Student: A proline sits in a loop of the target, just beyond a strand bearing two tyrosines. The protein is an HMA2 domain-containing protein from Treponema sp., or possibly one domain of it.

Target sequence: MIITSFIPGRVRLRAKIFTDAELYVRAESIFKNSFGNAIKNYEYNPLNGSILIEYDSTKIPLENLMLRQDFFKKLNYQAEHFSAKNRDVIVTMLDELEKLLKEL

Starting nanobody: QVQLQESGGGLVQPGGSLRLSCAASGDISSIQRLGWYRQSPGKQRELVATIFIGDGKDHVYSVKGRFTISRENAKNAWYLQMNSLKPEDTGVYYCHAALRFNRDSWGQGTQVTVSS

How should I read what follows?

Tutor: All structures and binding effects are computational predictions, with no experimental measurements behind them. Residues are numbered sequentially along each chain, not by an antibody scheme. Each variant is compared with the baseline, the best design so far.

Student: Is mutating the binder's aspartate 104 to tyrosine, in CDR3, a predicted gain, a loss or neutral for binding?

Tutor: A predicted loss. An acid gives way to a bulky aromatic ring, but neither design has a reliable pose, so contacts cannot explain the result. We keep the starting design.

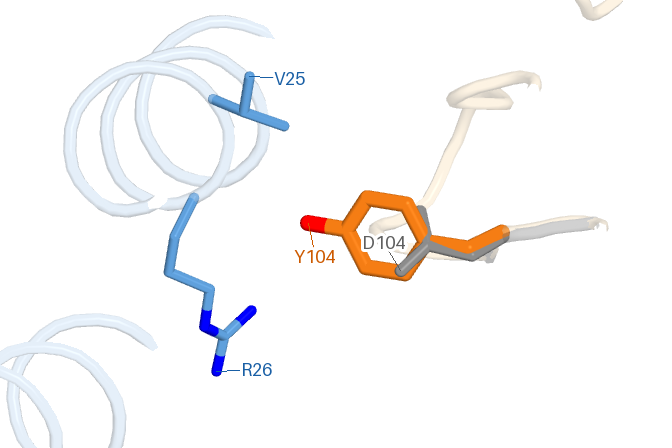
Aspartate 104 to tyrosine near the target's Val25 and Arg26, with the old binder laid onto the new pose; old side chains are gray, new ones orange and target residues blue. Here and below, any dashes link polar atoms that lie close in one sampled model; the description keeps to bonds found in a majority of the models.

Student: Is complex formation favoured or disfavoured by phenylalanine 101 to tyrosine together with arginine 103 to tyrosine, both in CDR3?

Tutor: Neither; the predicted binding is about the same. Adding a hydroxyl at one position and trading a charge for a ring at the other still leaves the placement uncertain. The baseline stays.

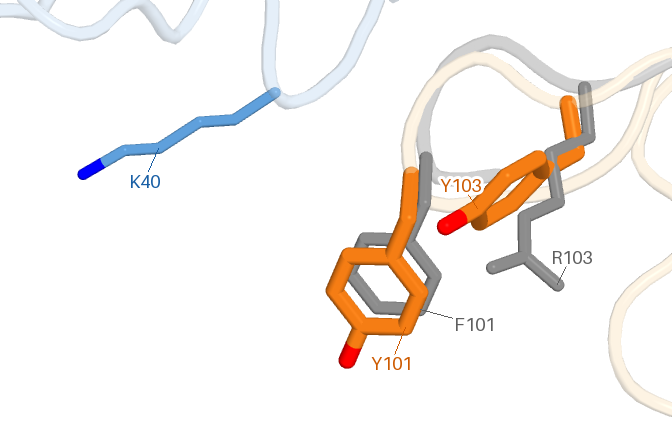
Phenylalanine 101 to tyrosine and arginine 103 to tyrosine, with the target's Lys40.

Student: How does binding shift, if at all, with asparagine 102 to serine in the same loop?

Tutor: It shifts sharply upward in the prediction, and this becomes the baseline. The nanobody now has a credible pose. Yet its Ser102 makes no consistent contact with the target, so direct contacts don't explain the gain. Serine may suit the loop's shape better than asparagine does, but that is an inference.

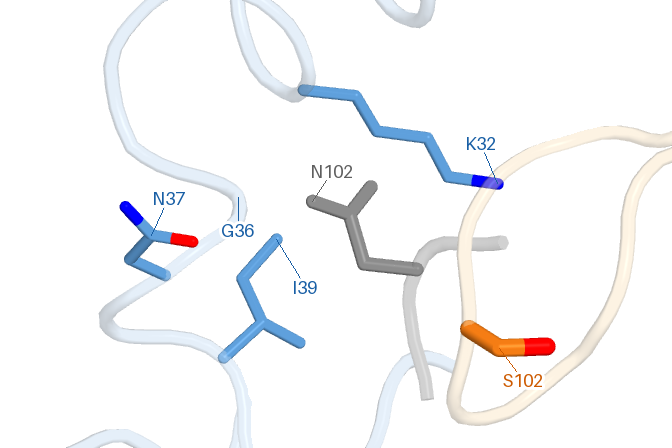
Asparagine 102 to serine, with the target's Lys32, Gly36, Asn37 and Ile39.

Student: Would swapping the baseline for a variant with phenylalanine 52 to methionine in CDR2 and leucine 99 to tyrosine in CDR3 improve our hit?

Tutor: No, it is a large predicted setback, and the pose becomes unreliable. In the baseline, the binder's Phe52 rests against the target's Ala21, Tyr24, Tyr44 and Pro46, while its Leu99 only grazes the target's Lys32. Flexible methionine may fill that largely nonpolar patch less well than a flat ring, though the tyrosine could also be responsible.

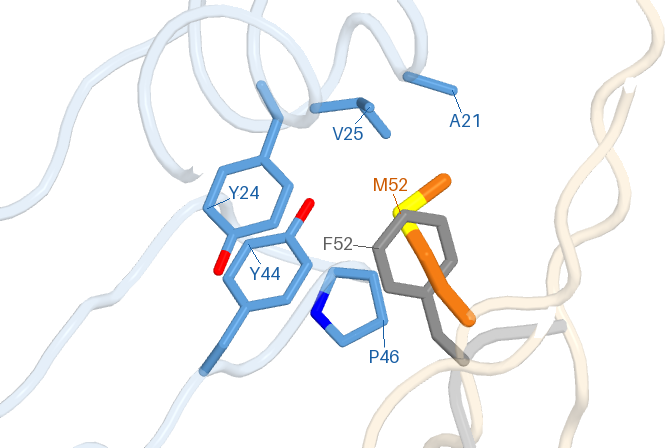
Phenylalanine 52 to methionine, with the target's Ala21, Tyr24, Val25, Tyr44 and Pro46.

Student: If the binder carried phenylalanine 101 to glycine, would its binding get stronger?

Tutor: No, it is expected to stay about the same. The binder's Phe101 lies against the target's Lys40 and Asn41, whereas glycine just brushes those residues and Ile39. Removing the whole ring costs so little that it probably contributes little on this polar stretch. The baseline is unchanged.

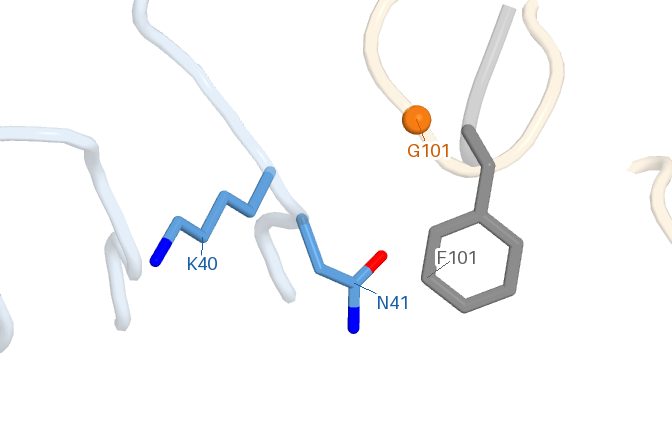
Phenylalanine 101 to glycine, with the target's Lys40 and Asn41.

Student: How would you label phenylalanine 52 to aspartate with leucine 99 to glycine: gain, loss or neutral?

Tutor: A large predicted loss, with no dependable pose. Aspartate offers a charge to the patch where the binder's Phe52 was packing, which is likely costly. Glycine removes the light touch on the target's Lys32 and may loosen CDR3. The two effects cannot be separated, and neither mutation is kept.

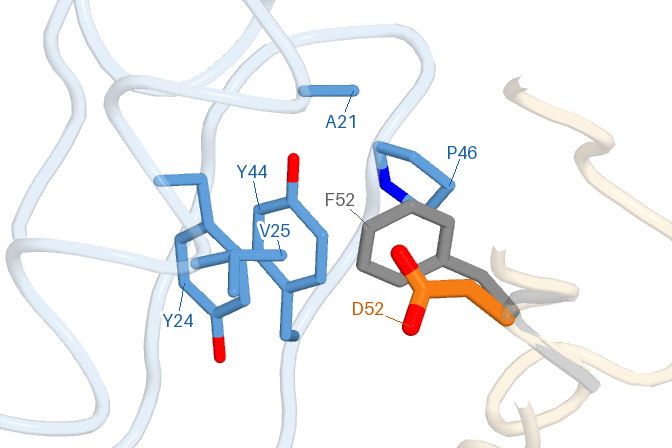
Phenylalanine 52 to aspartate, with the variant laid onto the earlier design's pose beside the target's Ala21, Tyr24, Val25, Tyr44 and Pro46.

Student: Does phenylalanine 101 to proline favour or disfavour the complex?

Tutor: The complex is predicted to be favoured, and proline joins Ser102 in the baseline. The binder's Pro101 keeps the contact with the target's Lys40 and gives up Asn41. Next door, Ser102 now hydrogen-bonds to the backbone of the target's Gly36 and packs against Ile39, while the binder's Gln32, in CDR1, meets the target's Tyr42. Since glycine here brought no gain, shedding bulk is probably not enough; proline's restricted backbone may hold the loop in a useful shape.

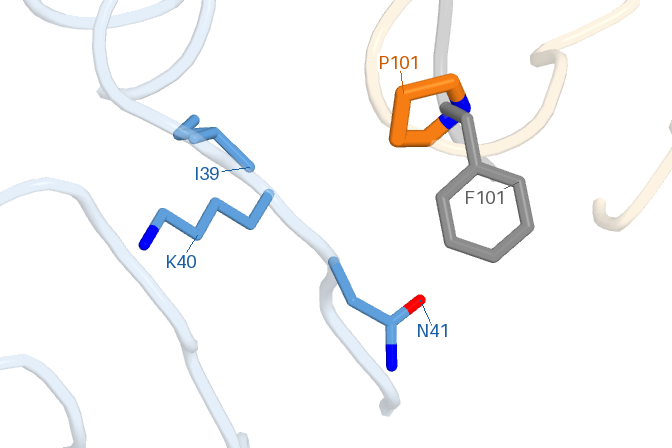
Phenylalanine 101 to proline, with the target's Ile39, Lys40 and Asn41.

Student: Which way does binding move with serine 102 to leucine?

Tutor: It doesn't shift appreciably in the prediction, so serine stays. Leucine lacks serine's hydrogen bond to the target's Gly36 but nestles against Phe31, Lys32, Ile39 and Tyr42. The binder's Arg103 takes up a bond to the Gly36 backbone, and its Asp104 packs against the target's Lys32. However, the binder's Gln32 leaves Tyr42, and its Arg33 comes close to the like charge of Lys32. These changes appear to cancel.

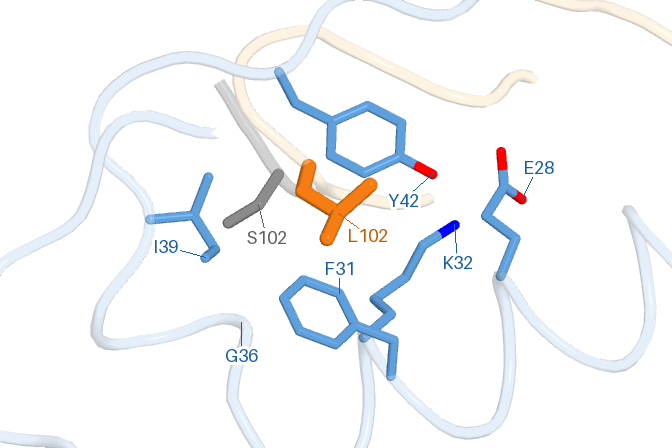
Serine 102 to leucine, with the target's Glu28, Phe31, Lys32, Gly36, Ile39 and Tyr42.

Student: Would glycine 54 to tyrosine in CDR2, together with arginine 103 to alanine, improve on the baseline?

Tutor: Yes, a predicted improvement, and both mutations are carried forward. The binder's Gly54 had no lasting contact, but Tyr54 lies along the target's Glu43, Tyr44, Asn45 and Pro46 and hydrogen-bonds to Asn45. The binder's His59 also reaches the target's Leu47. Where Arg103 only skimmed the target's Lys32, Ala103 hydrogen-bonds to it through the backbone. Covering more surface and removing a positive charge near a lysine could both help, so neither mutation gets sole credit.

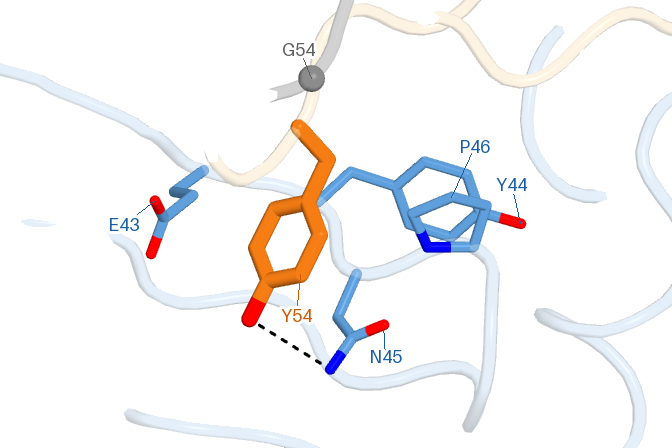
Glycine 54 to tyrosine, with the target's Glu43, Tyr44, Asn45 and Pro46.

Student: With phenylalanine 52 to tyrosine and serine 102 to threonine, would binding get stronger?

Tutor: No, it is predicted to weaken greatly, so the baseline holds. The binder's Tyr52 hydrogen-bonds to the backbone of the target's Tyr44 and still touches Tyr44 and Pro46, but loses phenylalanine's packing on the helix at Ala21, Tyr24 and Val25. Thr102 keeps serine's contacts and adds packing on the target's Lys32 and Gly36. The binder's Gln32 gains a bond to the Tyr42 backbone, while Ala103 loses its bond to Lys32. I suspect the lost helix packing, though threonine is never tested alone.

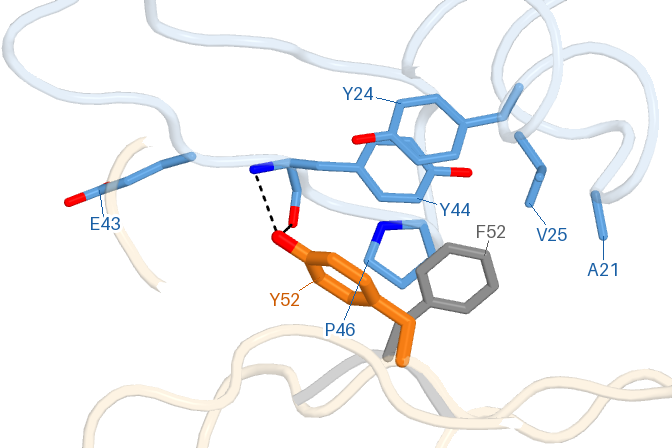
Phenylalanine 52 to tyrosine, with the target's Ala21, Tyr24, Val25, Glu43, Tyr44 and Pro46.

Student: Gain, loss or neutral for threonine 50 to methionine in CDR2, combined with serine 102 to tryptophan?

Tutor: A large loss in predicted binding, and both are dropped. Unlike threonine, the binder's Met50 reaches the target's Ala21 and Val25, but its Phe52 loses both and its Arg33 loses Val25. Trp102 trades the hydrogen bond to Gly36 for packing across the target's Phe31, Lys32, Gly36, Ile39 and Tyr42. As with leucine, the binder's Asp104 packs against Lys32 and its Arg33 nears that positive charge. Methionine may displace better contacts, or tryptophan may be too large.

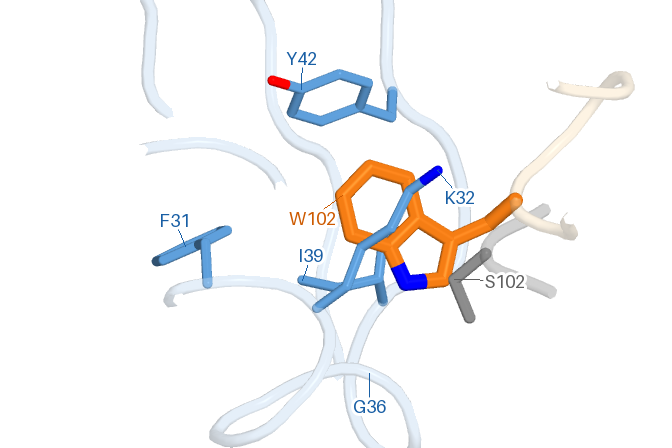
Serine 102 to tryptophan, with the target's Phe31, Lys32, Gly36, Ile39 and Tyr42.

Student: Is the complex favoured or disfavoured by arginine 33 to glutamate, in CDR1?

Tutor: Strongly disfavoured in the prediction, which no longer settles on a pose. The binder's Arg33, which we retain, packs against the target's Val25 and forms a salt bridge with Glu28. Reversing the charge would turn that attraction into repulsion, a likely reason for the loss.

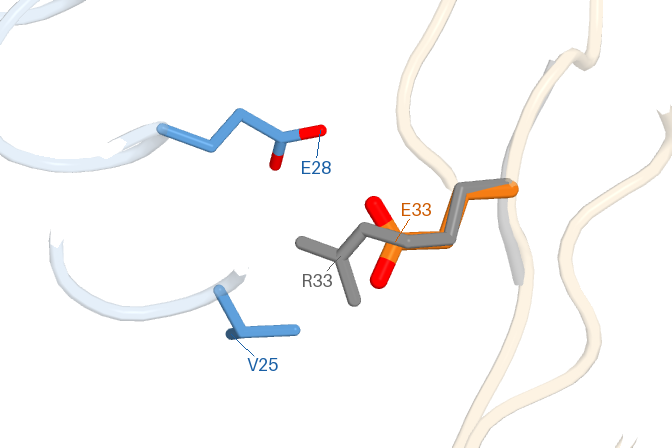
Arginine 33 to glutamate, with the variant laid onto the earlier design's pose beside the target's Val25 and Glu28.

Student: Can you tell me how binding shifts with aspartate 104 to serine?

Tutor: It is predicted to shift steeply downward, and the placement becomes uncertain, so aspartate stays. The binder's Asp104 forms a salt bridge with the target's Lys32, although it also lies near the like-charged Glu28. Serine would remove both interactions, so the attraction seems to outweigh the repulsion. The earlier loss with tyrosine also fits a preference for an acid here.

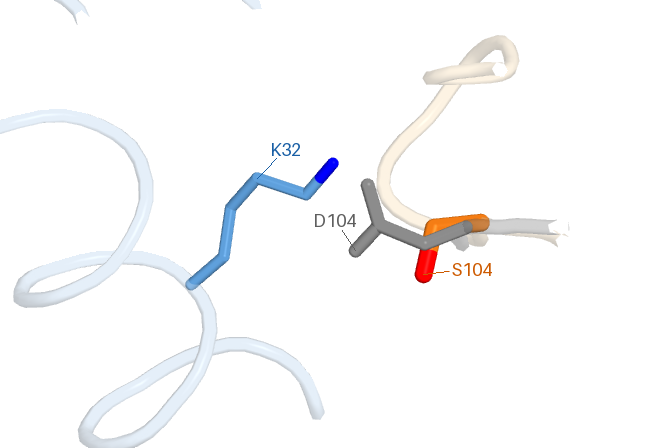
Aspartate 104 to serine, with the variant laid onto the earlier design's pose beside the target's Lys32.

Student: Would replacing the baseline with the tyrosine 54 to tryptophan variant improve our hit?

Tutor: No, it is a lateral change in predicted binding, and tyrosine remains. The binder's Trp54 keeps packing on the target's Asn45 and Pro46 and reaches Leu47, but gives up Glu43, Tyr44 and the hydrogen bond. This surface seems to accept a ring in more than one position.

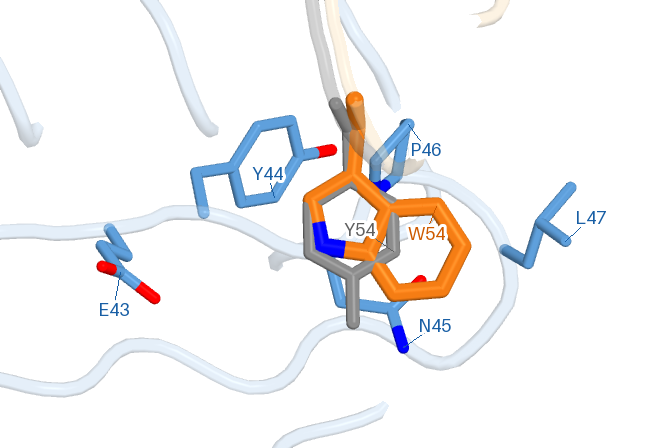
Tyrosine 54 to tryptophan, with the target's Glu43, Tyr44, Asn45, Pro46 and Leu47.

Student: If the binder had tyrosine 54 to phenylalanine, would it bind more strongly?

Tutor: No, modelled binding stays about the same, as does the baseline. The binder's Phe54 covers the target's Glu43, Asn45 and Pro46, losing the Tyr44 contact and the bond to Asn45. Tyrosine's hydroxyl therefore looks dispensable.

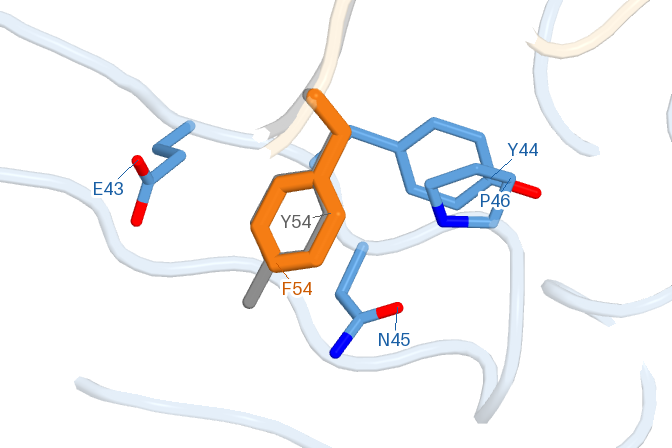
Tyrosine 54 to phenylalanine, with the target's Glu43, Tyr44, Asn45 and Pro46.

Student: What label goes on glutamine 32 to glutamate with proline 101 to threonine?

Tutor: A large predicted loss. The binder's Gln32 packed against the target's Tyr42, whereas Glu32 sits near the like charge of Glu28. Thr101 loses proline's contact with the target's Lys40. The binder's Arg100 gains a backbone bond to Tyr42 and its Tyr54 trades Glu43 for Leu47, while Ala103 loses its bond to Lys32. Repulsion and a less constrained loop are both plausible causes.

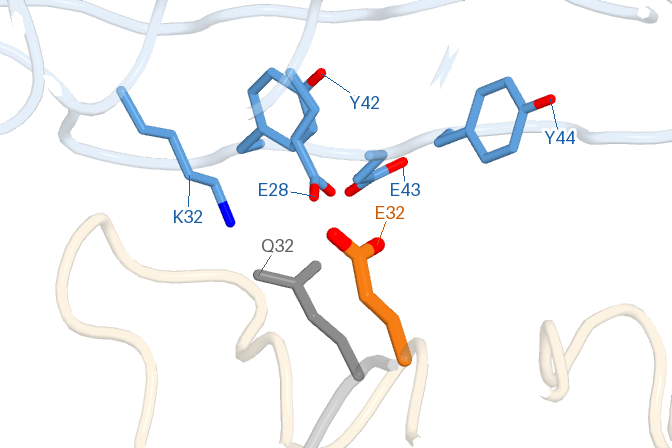
Glutamine 32 to glutamate, with the target's Glu28, Lys32, Tyr42, Glu43 and Tyr44.

Student: Which design comes out best?

Tutor: The one with glycine 54 to tyrosine, phenylalanine 101 to proline, asparagine 102 to serine and arginine 103 to alanine. It is predicted to bind far better than the start, with a confidently modelled interface.

Final sequence: QVQLQESGGGLVQPGGSLRLSCAASGDISSIQRLGWYRQSPGKQRELVATIFIYDGKDHVYSVKGRFTISRENAKNAWYLQMNSLKPEDTGVYYCHAALRPSADSWGQGTQVTVSS

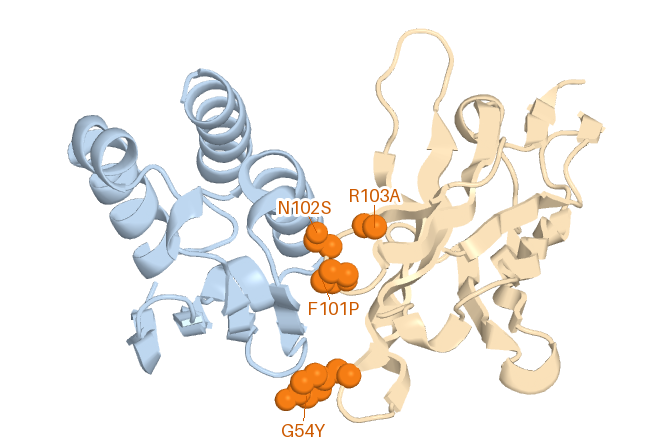
The final complex, with the target pale blue, the binder pale orange and side chains that differ from the start as orange spheres.

Student: So what does this target want from a binder?

Tutor: The predictions favour complementary charges along its helix: the binder's Arg33 for Glu28, and Asp104 for Lys32. They favour phenylalanine at binder position 52, against the target's Ala21, Tyr24, Val25, Tyr44 and Pro46, although every replacement there came with another mutation. At position 54, tyrosine, phenylalanine and tryptophan serve similarly beside the target's Asn45 and Pro46. In CDR3 they favour proline at 101 and serine or leucine at 102, with Ala103 supported only alongside Tyr54. The binder's framework also contributes untested contacts, Leu47 on the target's Val25 and Tyr61 and Val63 around Glu22.

The predictions argue against reversing the charge at binder position 33, removing it at 104, or returning to asparagine at 102. More tentatively, avoid an acid at binder position 32, and added bulk or polarity that pulls the ring at 52 off the target's helix.